The target is the molybdopterin synthase sulfur carrier subunit from Alphaproteobacteria.

Target sequence: MRIRYFARIREQVGIAQEDVALPQNLSTIGDFVDWLEARGDNFARALADRNAVRVAVDQLHREHDEALDPKALEIALFPPMTGG

Starting nanobody, numbered sequentially along the chain rather than by an antibody scheme: QVQLVESGGGPVEAGGSLRLSCAASGRTDSIAYMAWFRQAPGKEREFLSVLRWRDGTTSIADSVKGRFTMSRDPAKITVYLQMNGLKPEDTAVYYCAALDYLLELMERHPEMYEDWGQGTQVTVSS

Predicted starting complex, target first:
Amino acid sequence: MRIRYFARIREQVGIAQEDVALPQNLSTIGDFVDWLEARGDNFARALADRNAVRVAVDQLHREHDEALDPKALEIALFPPMTGG
Amino acid sequence: QVQLVESGGGPVEAGGSLRLSCAASGRTDSIAYMAWFRQAPGKEREFLSVLRWRDGTTSIADSVKGRFTMSRDPAKITVYLQMNGLKPEDTAVYYCAALDYLLELMERHPEMYEDWGQGTQVTVSS
């Protein structure tokens, strides 16, 4: 599964993308963000404020309390955007 | 990576027209959007227009609607910005950008774009 990082989150994580194997115990988008946050200090800083982290799964925006599709191919993280 | 090269900028008198071009090369098969932005001195980049590559659908910022038109040549992987009725306030560096991620409402935000041209200066004299 591929993770994409955009804008401020990309800058703070330090990479634009990576391929990962997800743990099987991730039920929601929020669980996935928790797992990412725990991977290191750069991830912890980038993801500390959940109101400042938006998530798209296979190019569809998802809320943190939504279920994570176990067949997802790509997850993107980006900050909130105004208008547009 | 996608390489972008803008051209067609320059000096123009108020009321005049310019056509900007942006040719894409490199890993162009992944392009989802191509867009035009501009940046005047001391200001943030302003969204002007975006084209969704899969179907050629365009969207234009309200501030330039009716004066600016975006189009493409898919064979050359090139987008254009036709600018009519130019005003001194249109003076700026004009940038082309490409995004390889299809997500609605994100395509208008310059911070989402990872591939940028060098910019081309447009200077509109009164």
């Amino acid at each position: 599964m591929r993770i994409r990082y955009f804008a401020r989150i990309r800058e703070q994580v330090g990479i634009a993308q990576e391929d990962v194997a997800l743990p099987q115990n991730l039920s929601t988008i929020g669980d996935f963000v928790d797992w990412l946050e725990a991977r290191g200090d750069n991830f912890a800083r980038a993801l500390a404020d959940r109101n400042a982290v938006r998530v798209a799964v296979d190019q569809l925006h998802r809320e943190h309390d939504e279920a994570l599709d176990p067949k997802a191919l790509e997850i993107a993280l980006f900050p909130p955007m105004t208008g547009g | 990576q996608v390489q972008l090269v803008e051209s067609g900028g320059g000096p123009v008198e108020a009321g005049g027209s310019l056509r900007l071009s942006c040719a894409a090369s490199g890993r162009t098969d992944s392009i989802a959007y191509m867009a035009w932005f501009r940046q005047a001195p001391g200001k943030e980049r302003e969204f002007l227009s975006v084209l969704r590559w899969r179907d050629g659908t365009t969207s234009i910022a309200d501030s330039v609607k009716g004066r600016f038109t975006m189009s493409r040549d898919p064979a050359k992987i090139t987008v254009y910005l036709q600018m009519n009725g130019l005003k001194p306030e249109d003076t700026a560096v004009y940038y082309c950008a490409a995004l390889d991620y299809l997500l609605e409402l994100m395509e208008r935000h310059p911070e989402m774009y990872e591939d940028w041209g060098q910019g081309t200066q447009v200077t509109v004299s009164s």

All structures and binding outcomes here are computed predictions, and none has been measured.

## Step 1: L102H, E111F and M112W

With L102H, E111F and M112W together in CDR3, the nanobody ranks far lower than the starting design. Originally its Glu111 lies against the target's Ala7 and Met81, Met112 rests on the target's Phe6 and Met81, and Leu102 only grazes the target's Gln59. The variant has no reliable predicted pose. Two bulky rings side by side may crowd the surface around Met81, but the effects of the replacements cannot be separated.

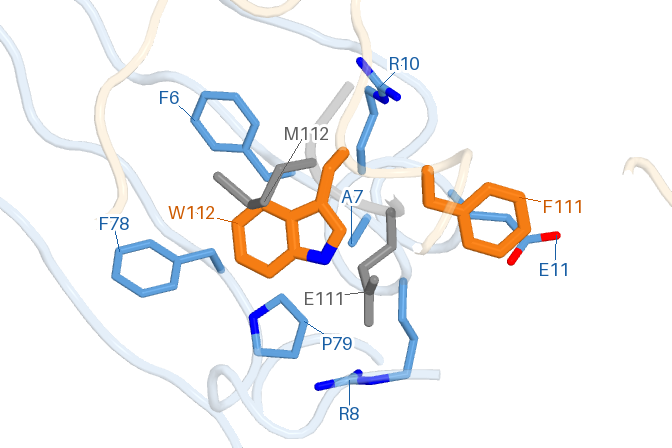
M112W and E111F near the target's Phe6, Ala7 and Phe78, with old side chains in gray, new ones in orange and target residues in blue. Throughout, dashed lines are the polar contacts of just the one model drawn; the discussion ignores those that don't recur across predictions.

## Step 2: D100G and L103Y

The CDR3 pair D100G and L103Y ranks lower than the start. The binder's Asp100 forms a salt bridge with the target's Arg4, while Leu103 lies over the target's Ala56, Gln59 and Phe78. The variant cannot be placed with confidence. Glycine removes the charge and loosens the backbone, and tyrosine brings a hydroxyl to a partly nonpolar patch, so either could be responsible.

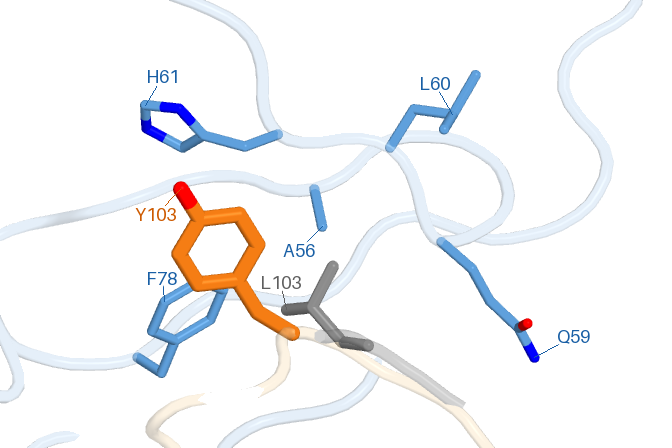
L103Y beside the target's Ala56, Gln59, His61 and Phe78.

## Step 3: L105M

L105M, also in CDR3, leaves the ranking about where it was. Leucine just brushes the target's terminal Gly84, and methionine finds no consistent partner, so little is at stake in this setting. The starting design remains the current lead.

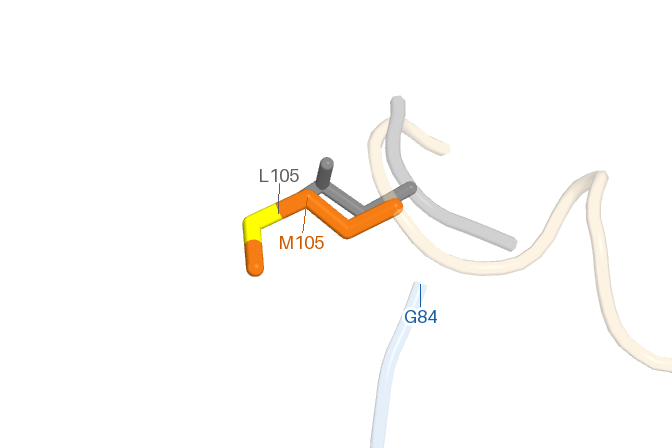
L105M with the target's Gly84.

## Step 4: M106F and H109Y

Combining M106F and H109Y in CDR3 gives a design that ranks higher and becomes the current lead. The binder's Met106 contacted the target's Phe78 and Met81, whereas Phe106 sits against Phe6 and Phe78, a ring among rings. Tyr109 keeps the histidine's contact with the target's Met81 and also reaches Gly84.

The rest of the loop adjusts. The binder's Met112 gains the target's Ala7 and Pro79, while Leu103 loses Ala56 and Glu111 loses Met81. Better aromatic packing is a plausible explanation, though this step cannot divide the credit between the replacements.

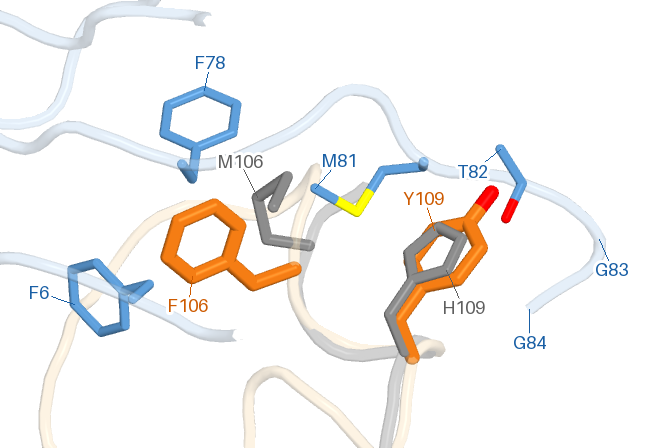
H109Y and M106F among the target's Phe6, Phe78, Met81 and Gly84.

## Step 5: R52N

R52N in CDR2 ranks about level with the current lead and is not kept. Neither arginine nor asparagine engages the target consistently here. The binder's Tyr109 slips off the target's Gly84 at no evident cost, which suggests that this contact is marginal.

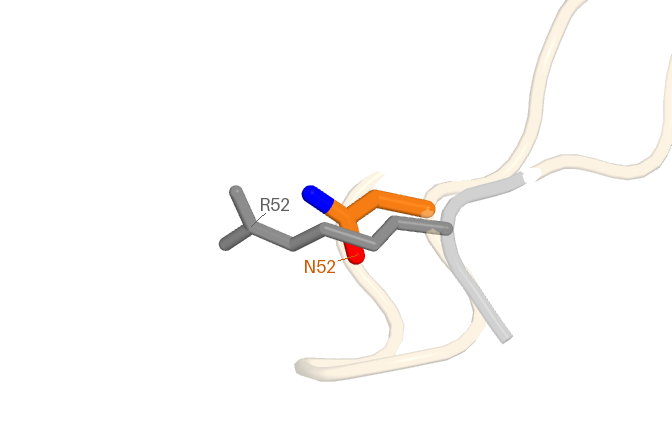
R52N, with no target residue near enough to be drawn.

## Step 6: Y101M

The single CDR3 replacement Y101M ranks far lower. In the current lead, Tyr101 spreads across the target's Arg4, Phe6, Gln59 and Ala76; with methionine there, no dependable pose emerges. Methionine is hydrophobic too, so that property alone is apparently insufficient. The site seems to need tyrosine's broad, rigid ring, its hydroxyl, or both.

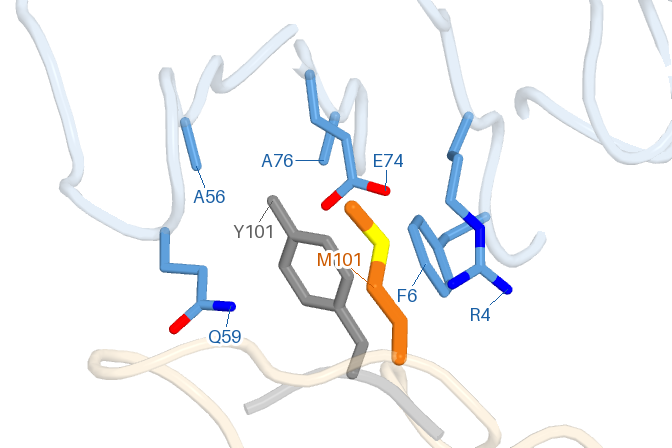
Y101M with the target's Arg4, Phe6, Gln59 and Ala76.

## Step 7: F106W

Enlarging the ring with F106W ranks the design lower. The binder's Phe106 touches the target's Phe6 and Phe78, while tryptophan keeps Phe78 but trades Phe6 for His61 and Met81. Nearby, the binder's Glu111 and Met112 both lose the target's Ala7, and Met112 also leaves Pro79. The larger indole probably cannot take the phenyl ring's seat and displaces the following stretch of loop. Phe106 stays.

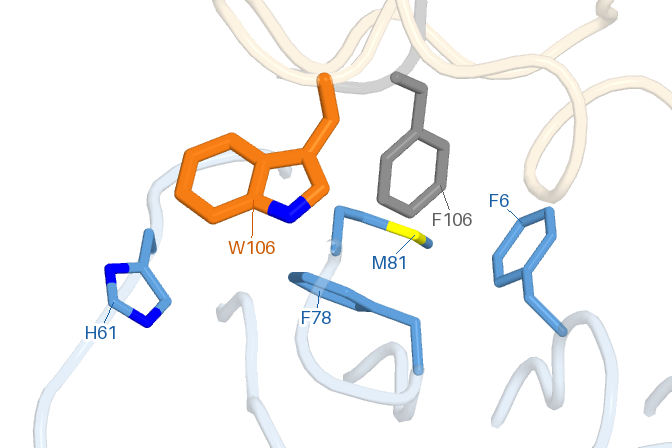
F106W among the target's Phe6, His61, Phe78 and Met81.

## Step 8: D100W, F106T and P110S

The CDR3 variant carrying D100W, F106T and P110S falls far lower in the ranking. Its position on the target is uncertain. Tryptophan cannot reproduce Asp100's salt bridge to the target's Arg4, and threonine is a small, polar substitute for the ring against the target's Phe6 and Phe78. The binder's Pro110 has no regular contact, though it may help shape the loop. Any of these losses could contribute.

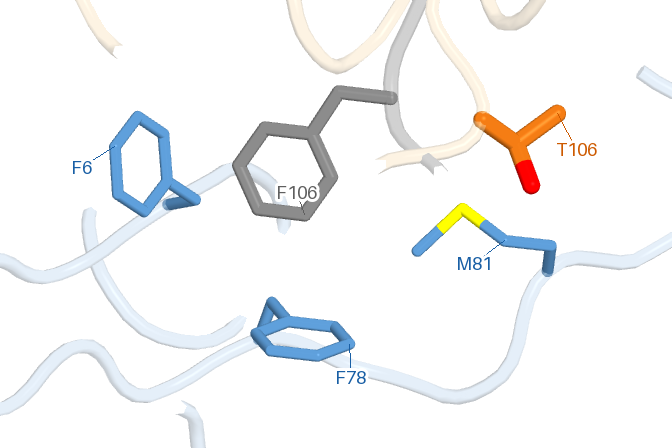
F106T, with the variant laid onto the earlier design's pose, beside the target's Phe6, Phe78 and Met81.

## Step 9: Y101Q, Y109Q and M112Y

Y101Q, Y109Q and M112Y together rank far lower than the current lead. The glutamines replace one ring lying on the target's Arg4, Phe6, Gln59 and Ala76 and another on Met81 and Gly84. Tyrosine takes over from a methionine nestled against the target's Ala7, Pro79 and Met81. No convincing complex is predicted. Since losing Tyr101 was enough for that in step 6, this says little about positions 109 and 112.

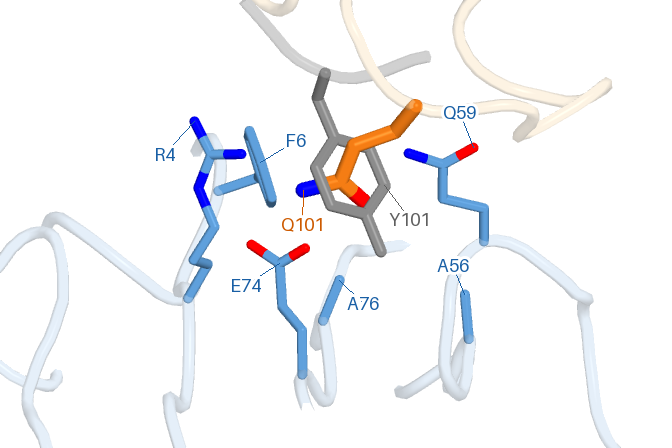
Y101Q beside the target's Arg4, Phe6, Gln59 and Ala76.

## Step 10: L102N and F106M

Pairing L102N with F106M, a return to the original methionine, ranks lower. The binder's residue 102 skims the target's Gln59 as either leucine or asparagine. Residue 106 moves from the target's Phe6 and Phe78 back to Phe78 and Met81, and the binder's Met112 again loses Ala7 and Pro79. This undoes part of the rearrangement in step 4 even with Tyr109 present, which points to Phe106 as important, although Asn102 may share in the decline.

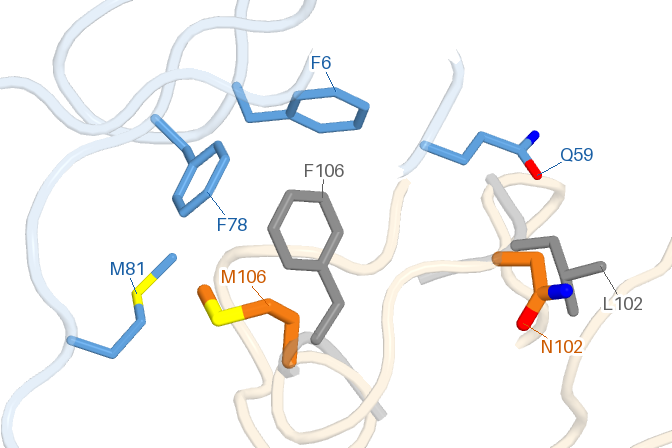
F106M and L102N with the target's Phe6, Gln59, Phe78 and Met81.

## Step 11: Y101F and F106V

With Y101F and F106V, the design ranks far lower. Phe101 keeps the target's Phe6, Gln59 and Ala76 but no longer reaches Arg4. Val106 touches the target's Phe78 and Met81 and misses Phe6. The binder's Tyr109 also loses Gly84, and Met112 loses Ala7 and Pro79.

The missing hydroxyl may matter, but so may the short, branched valine. Tryptophan, methionine and valine at 106 all give up the same contacts through Met112, suggesting that Phe106 helps position that neighbor.

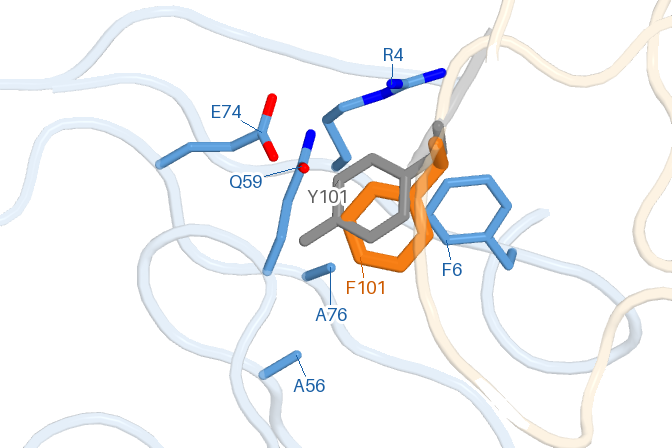
Y101F with the target's Arg4, Phe6, Gln59 and Ala76.

## Step 12: L103F

L103F on its own ranks about the same as the current lead and is not adopted. The binder's Leu103 now touches only the target's Phe78, whereas phenylalanine also covers Ala56, Gln59, Leu60 and His61. Tyr109 meanwhile loses the target's Gly84. There is evidently room for a ring, but the contacts do not explain why the wider footprint brings no gain.

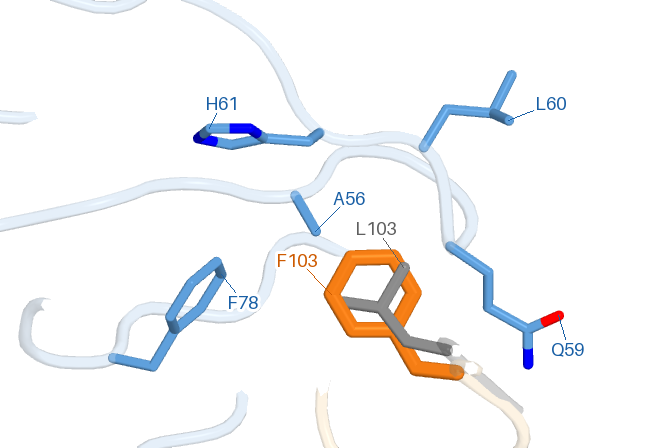
L103F against the target's Ala56, Gln59, Leu60, His61 and Phe78.

## Step 13: D29E, L103F and L105M

When D29E in CDR1 accompanies L103F and L105M, the design ranks higher, and all three replacements pass into the current lead. Phe103 again extends from the target's Phe78 to Ala56, Gln59, Leu60 and His61. The binder's Leu105, by now resting on the target's His61, becomes a methionine that reaches Phe78 and Met81 as well. Residue 29 has no lasting contact in either form.

Neither CDR3 replacement helped alone, although L105M was tested before Phe106 and Tyr109 arrived. The ring and the flexible methionine may jointly cover the surface around the target's His61 and Phe78, but an indirect contribution from Glu29 cannot be excluded.

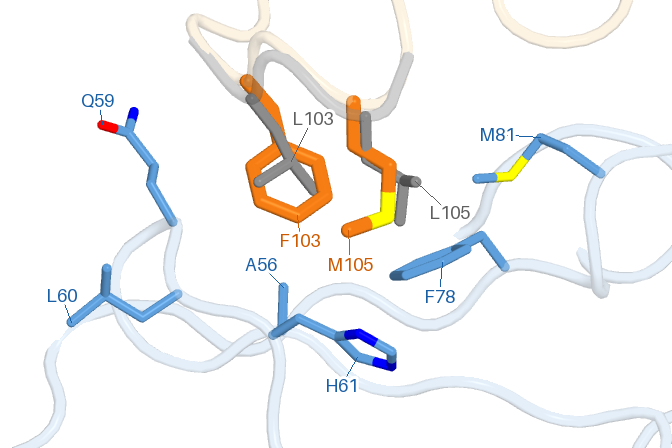
L103F and L105M with the target's Gln59, His61, Phe78 and Met81.

## Step 14: M112F

M112F ranks higher and is carried forward as the current lead. Phenylalanine retains the methionine's contacts with the target's Ala7, Pro79 and Met81 and adds Phe6 and Phe78, the same rings that the binder's Phe106 touches. Next door, the binder's Glu111 gains hydrogen bonds to the target's Thr82, including its backbone, while Met105 lets go of Phe78.

Here the gain belongs to a single replacement, which probably fills out an aromatic cluster across the interface. Tryptophan and tyrosine at 112 appeared only alongside other replacements, so their poor showing was no verdict on rings at this position.

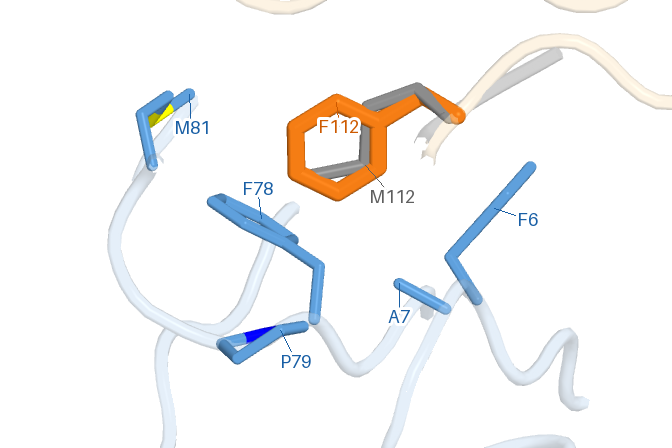
M112F among the target's Phe6, Ala7, Phe78, Pro79 and Met81.

## Step 15: R54K and D55S

The ranking hardly moves with R54K and D55S, and neither is retained. Both positions are in CDR2 and make no sustained contact with the target before or after. Even removing a negative charge seems to matter little in this loop.

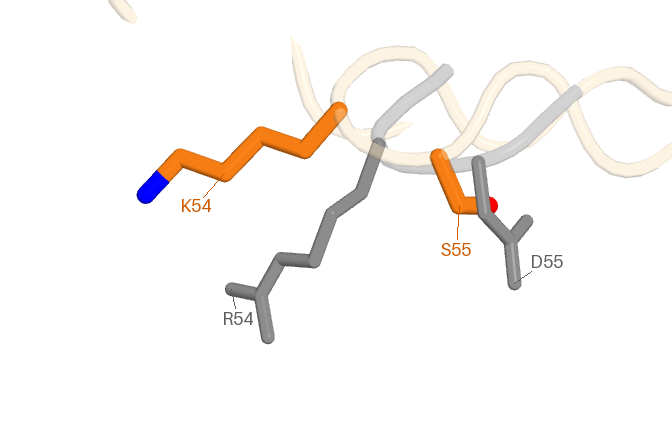
R54K and D55S, with no target residue close enough to appear.

## Step 16: Y101D and E111R

Introducing Y101D and E111R sends the design far lower in the ranking. The variant has no trustworthy pose. Aspartate puts a small, charged group where tyrosine covered the target's Arg4, Phe6, Gln59 and Ala76. Arginine reverses the charge of Glu111, which lay on the target's Ala7 and hydrogen-bonded to Thr82. Losing the tyrosine could account for the whole drop, so the cost of the reversal is unknown.

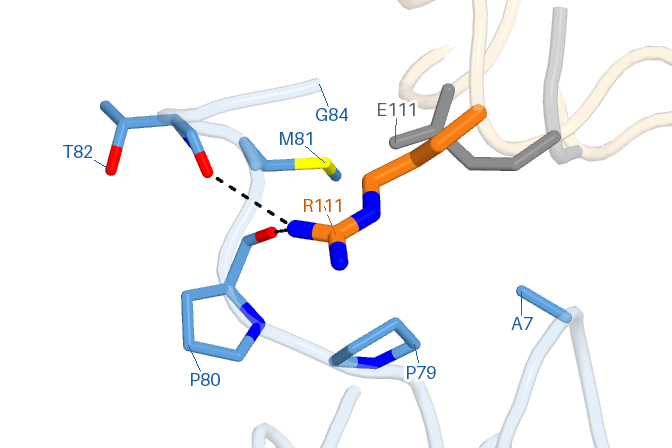
E111R near the target's Ala7, Met81 and Thr82.

## Step 17: Y101P and E114R

Y101P with E114R ranks far lower than the current lead. Again no binding mode is predicted with confidence. Proline removes the ring from the target's Arg4, Phe6, Gln59 and Ala76 and constrains the backbone. The binder's Glu114, late in CDR3, forms salt bridges with the target's Arg4 and Arg10 and leans on Phe6, so an arginine there would face like charges. Both replacements look unfavorable, but their shares cannot be told apart.

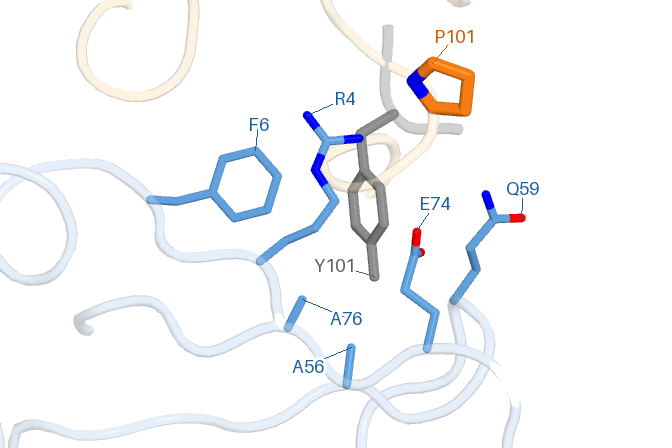
Y101P, with the variant laid onto the earlier design's pose, near the target's Arg4, Phe6, Gln59 and Ala76.

## Step 18: R54K

Taken alone, R54K ranks essentially level with the current lead and is left out. Lysine preserves the charge and, like the arginine, has no steady partner on the target, in agreement with step 15.

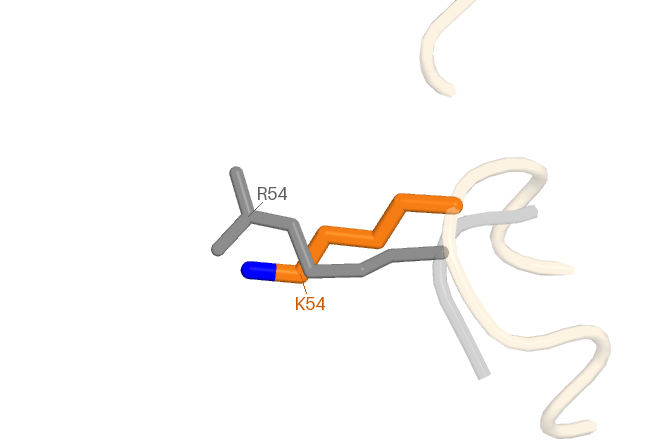
R54K, with no target residue within drawing distance.

## The best design and what the target wants

The best design is the one from step 14, carrying D29E, L103F, L105M, M106F, H109Y and M112F. It ranks far higher than the start, and its interface is predicted with confidence.

Final sequence: QVQLVESGGGPVEAGGSLRLSCAASGRTESIAYMAWFRQAPGKEREFLSVLRWRDGTTSIADSVKGRFTMSRDPAKITVYLQMNGLKPEDTAVYYCAALDYLFEMFERYPEFYEDWGQGTQVTVSS

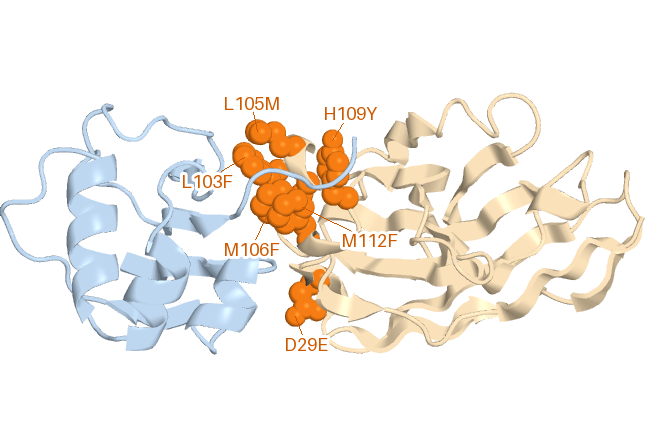
The whole final complex, with the target in pale blue, the binder in pale orange and side chains that differ from the start as orange spheres.

The predictions favor an interface carried by CDR3, with aromatic side chains on the target's hydrophobic patch of Phe6, Phe78 and Met81. Phenylalanine suits binder positions 106 and 112, with the clearest evidence at 112. Tyrosine is favored at 101, across the target's Arg4, Phe6, Gln59 and Ala76. Phe103 and Met105 extend the coverage toward the target's His61, and Tyr109 rests on Met81, though these three helped only in combinations.

Around this core, the models favor keeping the binder's acidic residues: Asp100 for the target's Arg4, Glu114 for Arg4 and Arg10, and Glu111 for hydrogen bonds to Thr82. Their individual worth is inferred from contacts, since none was replaced alone.

The predictions argue most strongly against replacing Tyr101, as every variant without it ranks far lower. They also disfavor tryptophan at 106 and, less directly, smaller or more flexible side chains there, along with removing or reversing the acidic charges. The CDR2 replacements tried at 52, 54 and 55 make no appreciable difference to predicted binding.